User: What is the target, and where does the binder sit on it?

Reply: It is a PDZ domain-containing protein from Trichonephila inaurata madagascariensis, possibly just one domain of it. The binder, a nanobody, covers a largely hydrophobic patch of strands bordered by loops.

User: Here is the target: MAFQRPFLISLKRSDSSNRWGFGINGGKDYGEPIRVQSVIDDSLAEKSGLREGDEIIQVGRVNVQDLNLGQVHELLARCGNKIEMFIVR

And the starting nanobody: QVQLQESGGGLVQAGGSLRLSCAASAAISENYFMGWYRQAPGKERAAAAAAYGTSITWAADSVKGRFTISRDNAKNTVYLQMNSLKPEDTAVYYCAAWLGPSPEDDYWGQGTQVTVSS

The two are predicted to dock like this:
């Protein structure tokens, strides 16, 4: 892709019971990058600009390129009500 | 309107090094990524390296470990240290600043030629 480049996606919610509305797949244990597998229509994730196919390279201060999928799930769970992700599209 | 100006390009032998600089005419918000695209002959322009703030950096796989980006916000300047240069690194290198994936708010430099001879 001619404009594949990193940028920041920030997700914020007022209550931890509100779902973000995206799923991920991949990980080091599958030999693939962590990617956004799905984004639910009208979700916080969609409204924040996240899209299916986005590669996640970092969450907060943690590079995820060497992590397996479960580790990234744990990392996302620890972010609470604000997630800052660096992605490549 | 902010303008970006590259310097430091030129001719270098394979295995050599160059340092590119990009000065912005005014302060650019820390919310912008600043970085370098390159366009080799017959290829599409592609991002090579980027910095967010002073500590967060990214490099494309093709240059990872060889190119190091740094950013000095006090001088409104970003640098690209290019080591272990290869002929395939030959390209026009463009400084750019951007917020998101859309090019609407991008700032671009004029480009500087880097030629790596075998």
């Amino acid at each position: 892709m001619a404009f594949q480049r990193p940028f920041l996606i920030s997700l914020k919610r007022s209550d931890s019971s509100n779902r973000w509305g995206f799923g991920i797949n991949g990980g080091k244990d599958y030999g693939e990058p962590i990617r956004v597998q799905s984004v639910i229509d009208d979700s916080l994730a969609e409204k924040s600009g996240l899209r299916e196919g986005d590669e996640i390279i970092q969450v907060g201060r943690v590079n995820v390129q060497d992590l397996n999928l479960g580790q990234v799930h744990e990392l996302l769970a620890r972010c609470g009500n604000k997630i800052e992700m660096f992605i490549v599209r | 309107q902010v303008q970006l100006q590259e310097s430091g390009g030129g001719l270098v032998q394979a295995g050599g090094s160059l340092r590119l600089s990009c000065a912005a005419s005014a302060a650019i918000s820390e919310n912008y990524f600043m970085g370098w695209y390159r366009q080799a002959p017959g290829k599409e322009r592609a991002a090579a390296a980027a910095a967010y703030g002073t500590s967060i950096t990214w490099a494309a796989d093709s240059v990872k470990g060889r190119f190091t980006i740094s950013r000095d916000n006090a001088k409104n300047t970003v640098y690209l240290q290019m080591n272990s240069l290869k002929p395939e690194d030959t390209a026009v290198y463009y400084c750019a600043a951007w917020l998101g994936p859309s090019p609407e708010d991008d700032y671009w430099g004029q480009g500087t030629q880097v030629t790596v001879s075998s």

How do they meet?

Reply: All structures and binding changes here are computed, not measured. Numbering is sequential along each chain, rather than by an antibody scheme. The binder's Phe33, Tyr52, Ile56 and Trp58 cover a target patch that includes Pro6, Phe7, Leu8, Phe86 and Val88. In CDR3, Trp98 hydrogen-bonds to the backbone of target Pro6, and Asp106 forms a salt bridge with target Arg5.

User: What consequence does I56V have for binding?

Reply: Binding is predicted to become stronger, so this becomes the working design. In CDR2, Ile56 packs on target Phe86. Valine keeps that contact and adds target Gln58, although binder Tyr37 stops packing on target Arg5. The shorter side chain may let the loop settle closer.

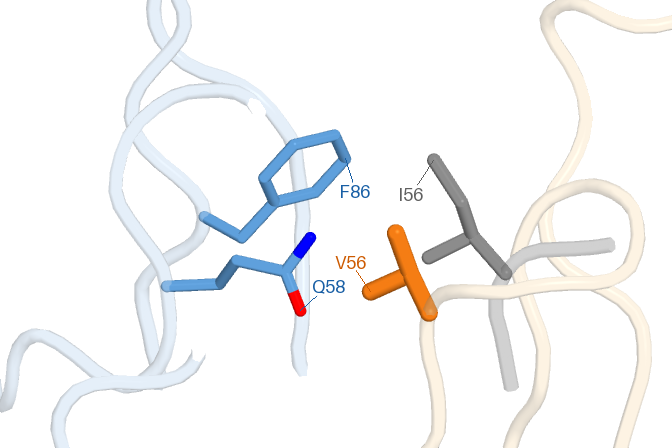
I56V beside target Gln58 and Phe86, with the old side chain gray, the new one orange and target residues blue. In every panel, a dashed line is a polar contact in that particular model; a bond that most other predictions lack is treated as absent in the text.

User: Predict the consequence of L99K for target engagement.

Reply: Probably no change, and the working design keeps leucine. This CDR3 residue only grazes target Phe7, and lysine merely brushes Phe7 and Leu8, so neither seems to contribute much in this pose.

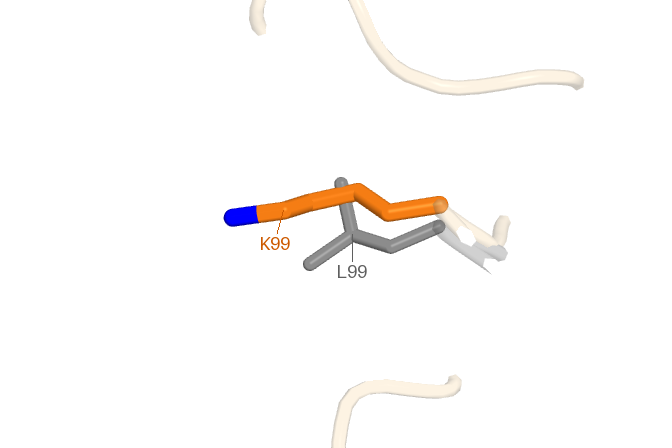
L99K, with no target residue near enough to draw.

User: With F33I+T54S+L99K+D106L, would the complex be more or less stable?

Reply: More stable, by prediction, and all four mutations are carried forward. The pose shifts. In CDR1, Ile33 trades phenylalanine's contact with target Pro6 for Leu8, keeping Phe7 and Phe86. Lys99 now packs on target Leu8 and forms a backbone-to-backbone hydrogen bond with it. Leu106 gives up the salt bridge to target Arg5, and position 54 has no steady contact before or after. The grip appears to move from Arg5 toward Leu8, but this candidate cannot credit any single mutation.

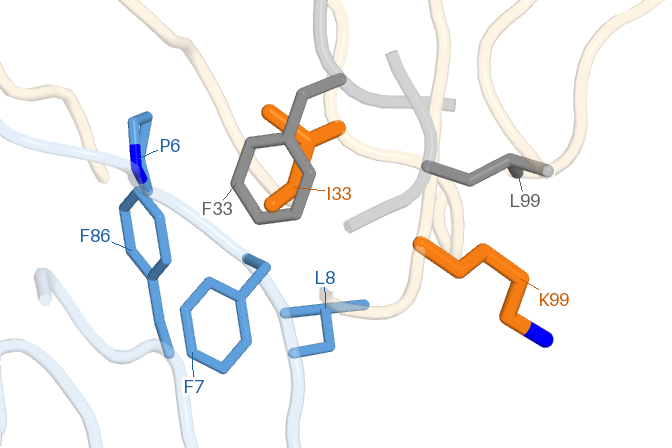
F33I and L99K with target Pro6, Phe7, Leu8 and Phe86.

User: What does W58Y do to binding?

Reply: It greatly weakens predicted binding, so tryptophan stays. In CDR2, Trp58 spans target Gln4, Pro6, Phe86 and Val88. With tyrosine, no reliable pose emerges, perhaps because a single ring cannot cover that broad surface.

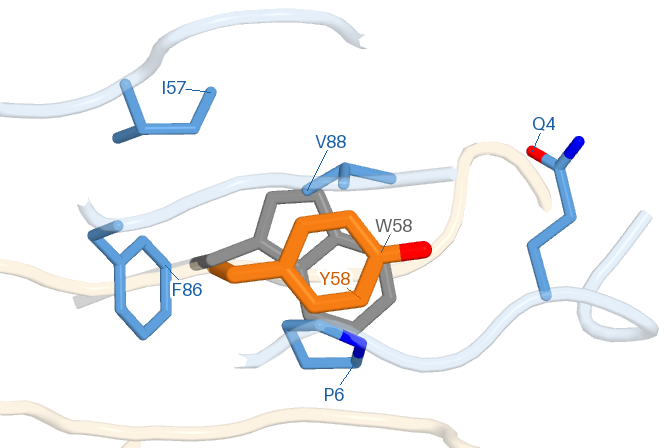
W58Y with target Gln4, Pro6, Ile57, Phe86 and Val88.

User: Does Y52N reduce the binder's hold on the target?

Reply: Yes, the predicted hold is reduced, and the mutation is dropped. CDR2's Tyr52 rests on target Leu8, Gln58 and Phe86. Asparagine keeps Phe86 and hydrogen-bonds to Gln58, but loses Leu8. Binder Ala47, Asp61 and Lys99 also lose contacts with target Pro6, Gln4 and Leu8, respectively, which may outweigh the new bond.

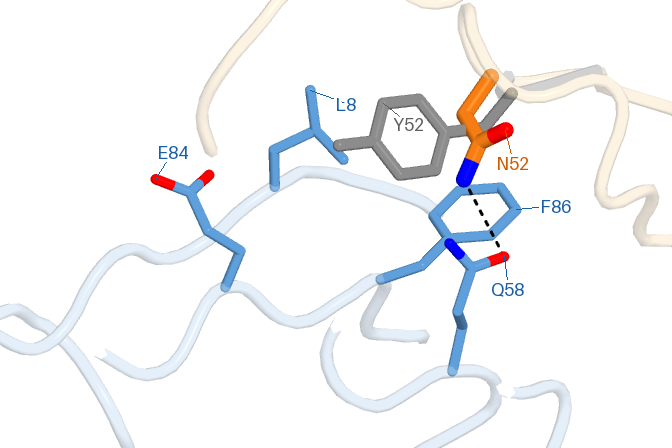
Y52N with target Leu8, Gln58, Glu84 and Phe86.

User: I need something at least as good as the working design. Does I33K clear that bar?

Reply: No, it is predicted to fall far short, with no dependable pose. Ile33 sits against target Phe7, Leu8 and Phe86, where burying a charged lysine would probably be costly.

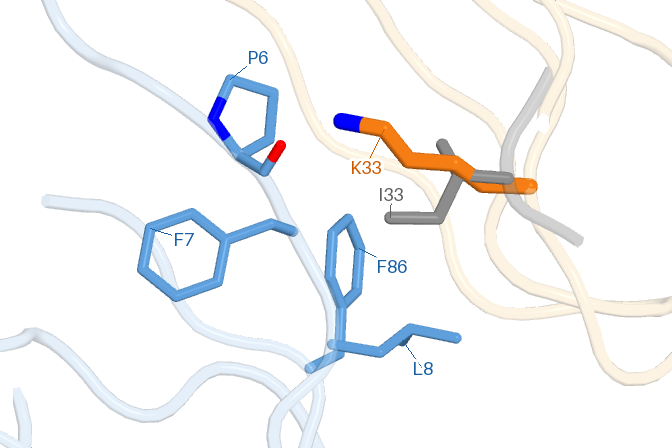
I33K overlaid on the earlier pose, with target Pro6, Phe7, Leu8 and Phe86.

User: What consequence does I33L+Y52K+W98Y+P101Q have?

Reply: Predicted binding becomes much weaker, and the working design stands. Besides altering the packing at positions 33 and 52, this replaces Trp98 and Pro101, which both lie on target Phe7 and hydrogen-bond to Pro6 and Arg5, respectively. The candidate has no convincing pose, and the blame cannot be divided.

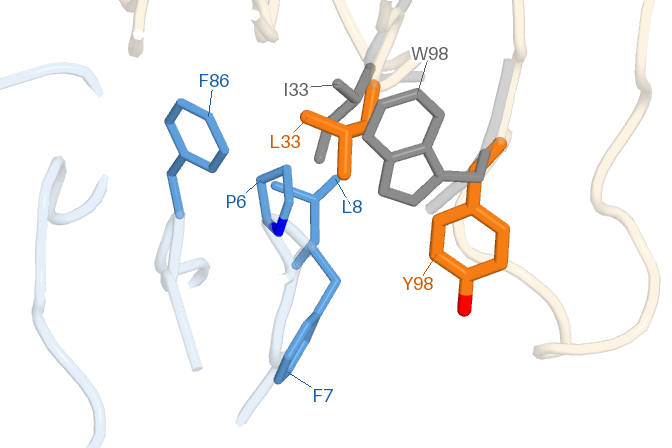
W98Y and I33L overlaid on the earlier pose, with target Pro6, Phe7, Leu8 and Phe86.

User: How is K99I likely to affect engagement?

Reply: Engagement is probably far weaker, so lysine stays. Lys99 packs on target Leu8 and pairs with its backbone, whereas isoleucine yields no trustworthy pose. Any of these residues could make that backbone bond, so the side chain may matter by shaping the loop.

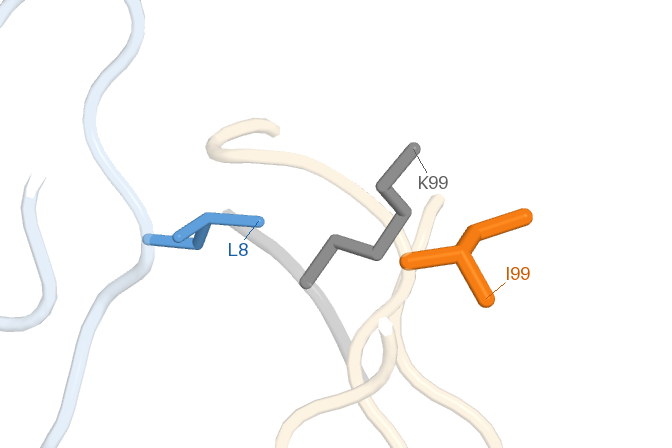
K99I beside target Leu8.

User: Would G100I make the complex more or less stable?

Reply: Much less stable in the prediction, with no settled pose, so glycine remains. Gly100 only skims target Phe7 and Leu8. CDR3 may need its flexibility here, or lack room for a branched side chain.

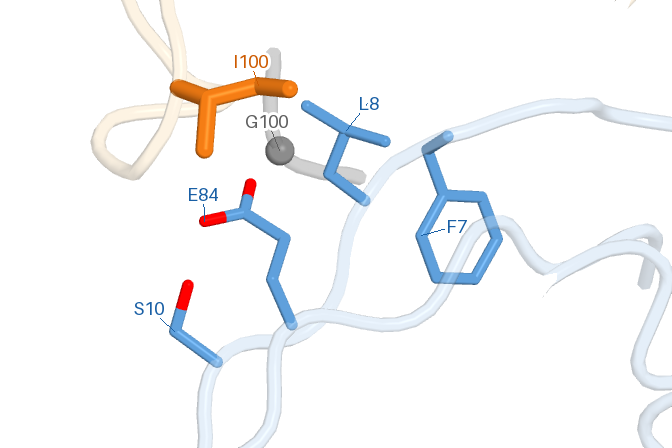
G100I overlaid on the earlier pose, with target Phe7, Leu8, Ser10 and Glu84.

User: What does W58S do to binding?

Reply: It sharply weakens predicted binding and is discarded. Serine removes the ring system lying over target Pro6, Phe86 and Val88, and no reliable pose remains. Like tyrosine, it suggests that this position needs tryptophan's breadth.

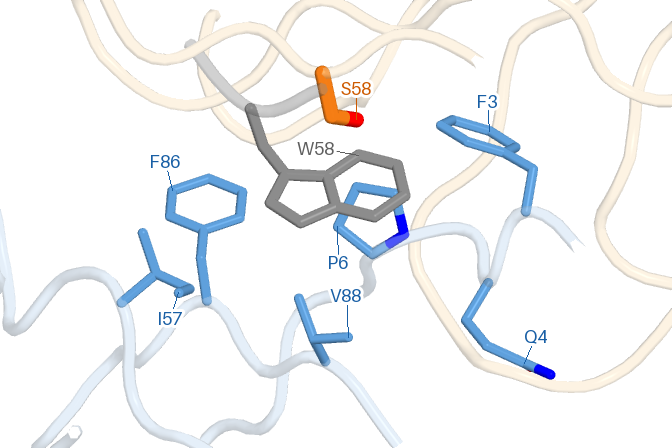
W58S with target Phe3, Gln4, Pro6, Ile57, Phe86 and Val88.

User: Does I33L+Y52S+K99E+P101D loosen the hold?

Reply: Yes, the predicted hold is greatly reduced, and the set is rejected. The pose shifts. Leu33 and Asp101 keep their predecessors' contacts, but Ser52 only brushes target Leu8 and Glu84, and Glu99 loses both packing and backbone pairing with Leu8. New hydrogen bonds from binder Ser54 and Thr57 to target Glu84 and Gln58 apparently do not compensate. No mutation can be blamed individually.

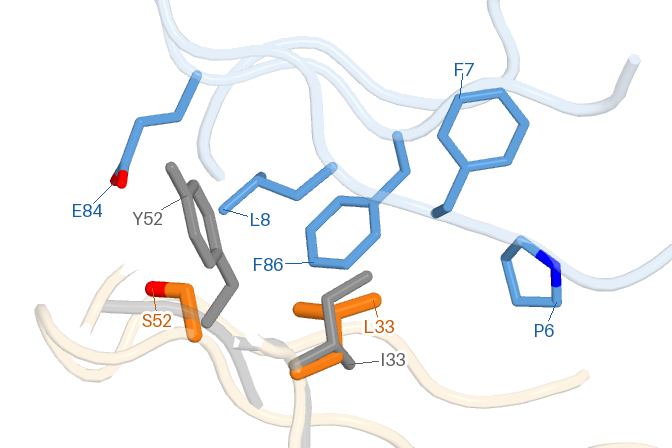
I33L and Y52S, with the old binder overlaid on the new pose, near target Pro6, Phe7, Leu8, Glu84 and Phe86.

User: Does Y52D at least match the working design?

Reply: No, it is predicted to fall well short, without a credible pose. Aspartate removes tyrosine's packing on target Leu8, Gln58 and Phe86, and its negative charge may sit poorly beside that patch and target Glu84.

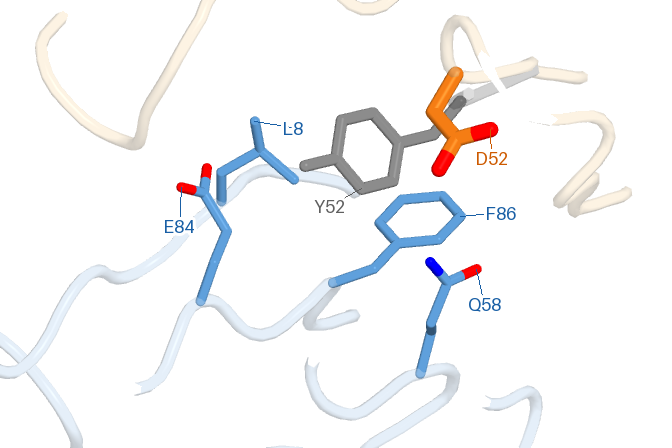
Y52D overlaid on the earlier pose, with target Leu8, Gln58, Glu84 and Phe86.

User: What consequence does the reversal I33F have?

Reply: Predicted binding becomes much weaker, so isoleucine stays. Phenylalanine touches target Pro6 instead of Leu8, while binder Tyr52 loses target Leu8 and Gln58. Binder Ala47 and Gly100 regain contacts with target Arg5. The larger ring seems to push the interface back toward its earlier arrangement, and this isolated change supports Ile33 as part of the four-mutation gain.

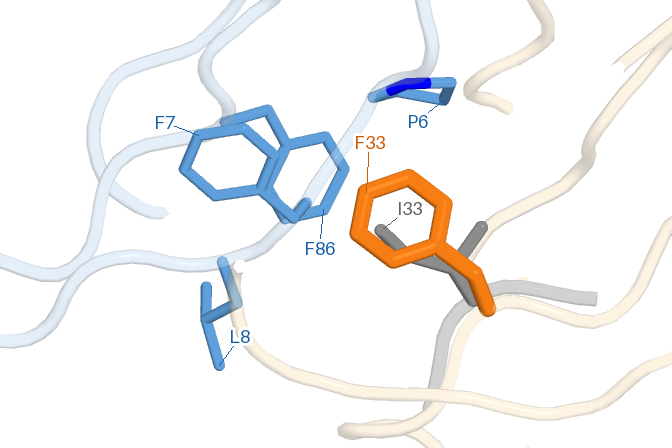
I33F with target Pro6, Phe7, Leu8 and Phe86.

User: Predict engagement with Y52L+V56W+W98Y+P101I.

Reply: Probably far weaker, with no dependable pose, and nothing is carried forward. Tryptophan may crowd the spot where Val56 meets target Gln58 and Phe86, and tyrosine may not reproduce Trp98's bond to the target backbone. Positions 52 and 101 also touch the target, so the cause is unresolved.

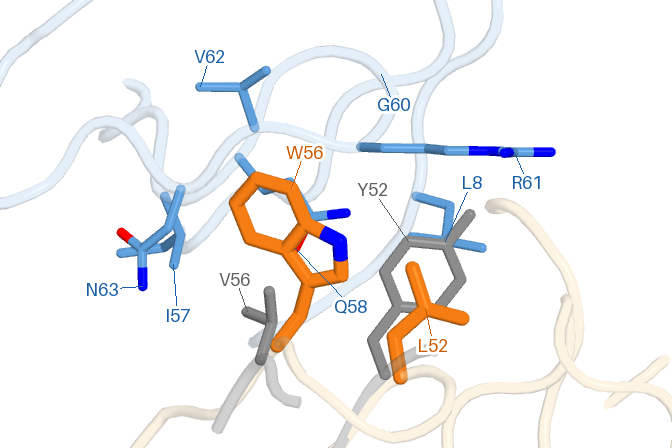
V56W and Y52L overlaid on the earlier pose, with target Leu8, Gln58, Arg61 and Asn63 among the neighbors.

User: Would the complex be more or less stable with K99L?

Reply: Much less stable, as modelled, so lysine is retained. Leucine only grazes target Leu8, without the backbone pairing, and binder Pro101 loses its hydrogen bond to target Arg5. Leucine and lysine looked equivalent before the pose shifted, so lysine's value apparently depends on the mutations that accompanied it.

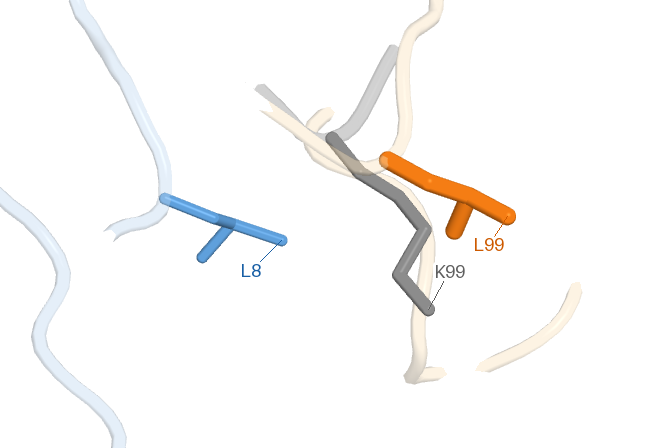
K99L beside target Leu8.

User: What does Y52S do on its own?

Reply: It strengthens predicted binding and joins the working design. Serine gives up tyrosine's contact with target Leu8, but keeps Phe86 and hydrogen-bonds to Gln58. Binder Ser54 now reaches target Arg61, although Trp58 leaves target Phe86 and Lys99 stops packing on Leu8. A small side chain may let CDR2 approach more closely. Asparagine made the same direct contacts yet fared worse, so the hydrogen bond alone does not explain the gain.

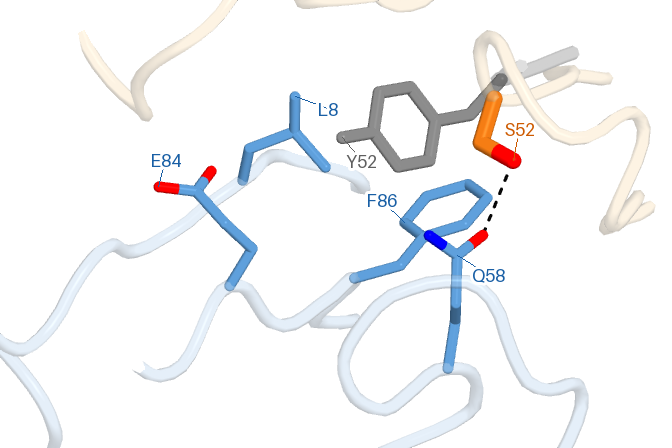
Y52S with target Leu8, Gln58, Glu84 and Phe86.

User: Does S52R reduce the hold?

Reply: Yes, the predicted hold drops sharply, so serine stays. Arginine keeps the contacts with target Gln58 and Phe86, and adds packing on Leu8, a bond to the Gly60 backbone and a salt bridge with Glu84. However, its charge lies near target Arg61, and binder Ser54 and Val56 lose target Arg61 and Asn63. Repulsion and bulk may outweigh the added contacts.

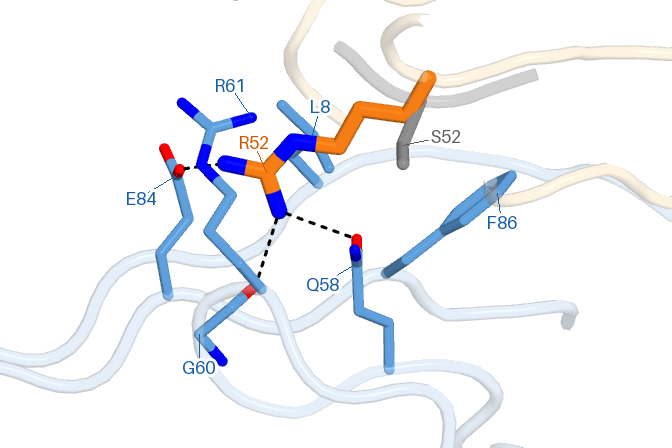
S52R with target Leu8, Gln58, Gly60, Arg61, Glu84 and Phe86.

User: Is S52H+V56I+W98M+G100T at least as good as the working design?

Reply: No, it is predicted to fall far short, with no settled pose. It enlarges both CDR2 residues facing target Gln58 and Phe86, removes the Trp98 ring that bonds to the target backbone, and replaces flexible Gly100. Any of these could contribute.

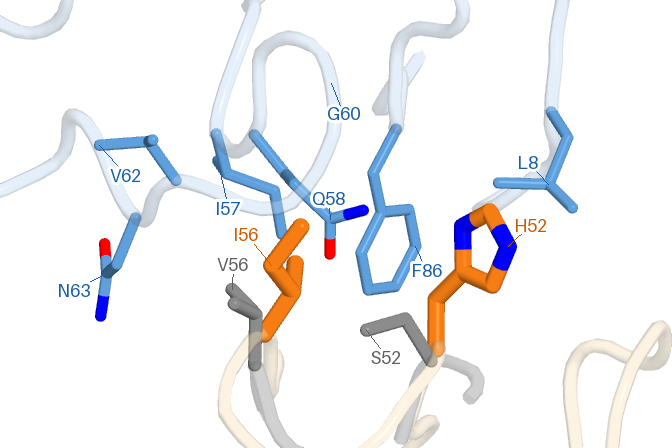
V56I and S52H overlaid on the earlier pose, with target Gln58, Asn63 and Phe86 among the neighbors.

User: What consequence does E30S+I33F+S52Y+V56I have?

Reply: Predicted binding becomes much weaker, and the working design is unchanged. In CDR1, Ser30 loses glutamate's salt bridge with target Arg61. The pose shifts: Phe33 adds target Pro6, while Tyr52 and Ile56 touch only Phe86, abandoning Gln58. Binder Trp98 and Gly100 turn back to target Arg5. Three mutations restore bulkier starting residues, so the loss cannot be pinned on the salt bridge.

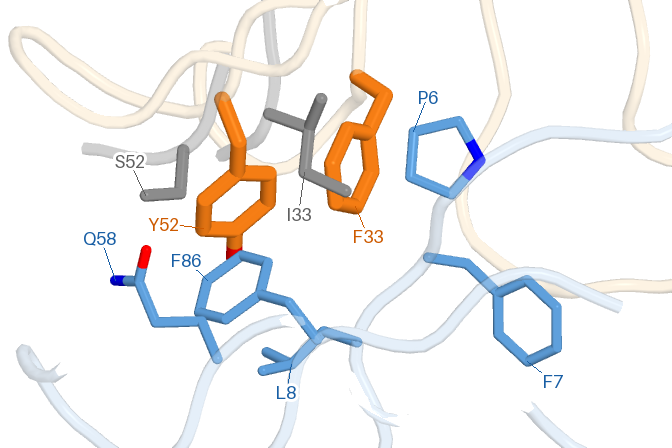
I33F and S52Y with target Pro6, Phe7, Leu8, Gln58 and Phe86.

User: Which design is best overall?

Reply: The one carrying F33I+Y52S+T54S+I56V+L99K+D106L, which has a confidently modelled interface and is predicted to bind far better than the start.

Its sequence is: QVQLQESGGGLVQAGGSLRLSCAASAAISENYIMGWYRQAPGKERAAAAAASGSSVTWAADSVKGRFTISRDNAKNTVYLQMNSLKPEDTAVYYCAAWKGPSPEDLYWGQGTQVTVSS

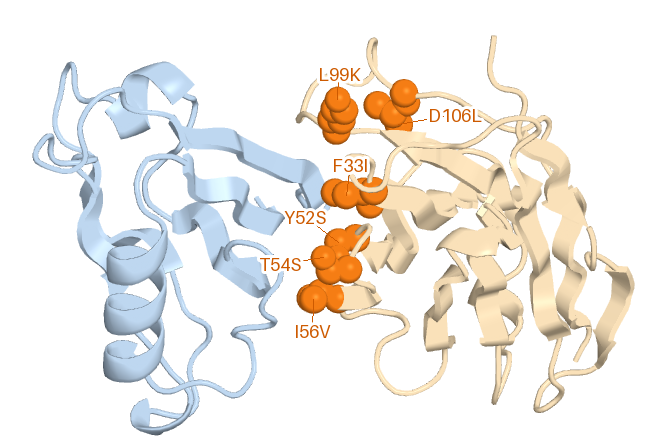
The final complex, with the target pale blue, the binder pale orange and side chains that differ from the start as orange spheres.

User: What does this target want from a binder?

Reply: The predictions favor a close fit over the target's Pro6, Phe7, Leu8, Phe86 and Val88. On the binder, that means compact, hydrophobic isoleucine at 33, broad tryptophan at 58, and small residues facing target Gln58: serine at 52 and valine at 56. In CDR3, they favor lysine at 99, paired with the backbone of target Leu8, and glycine at 100. Binder Trp98, Pro101 and Glu30 also make hydrogen bonds or a salt bridge, though none was changed alone.

They disfavor lysine or phenylalanine at 33, smaller residues at 58, leucine or isoleucine at 99 in this pose, and isoleucine at 100. At 52, they disfavor either charge, and even asparagine. A salt bridge to target Arg5 appears dispensable, and extra contacts seem to help only when the surrounding fit survives.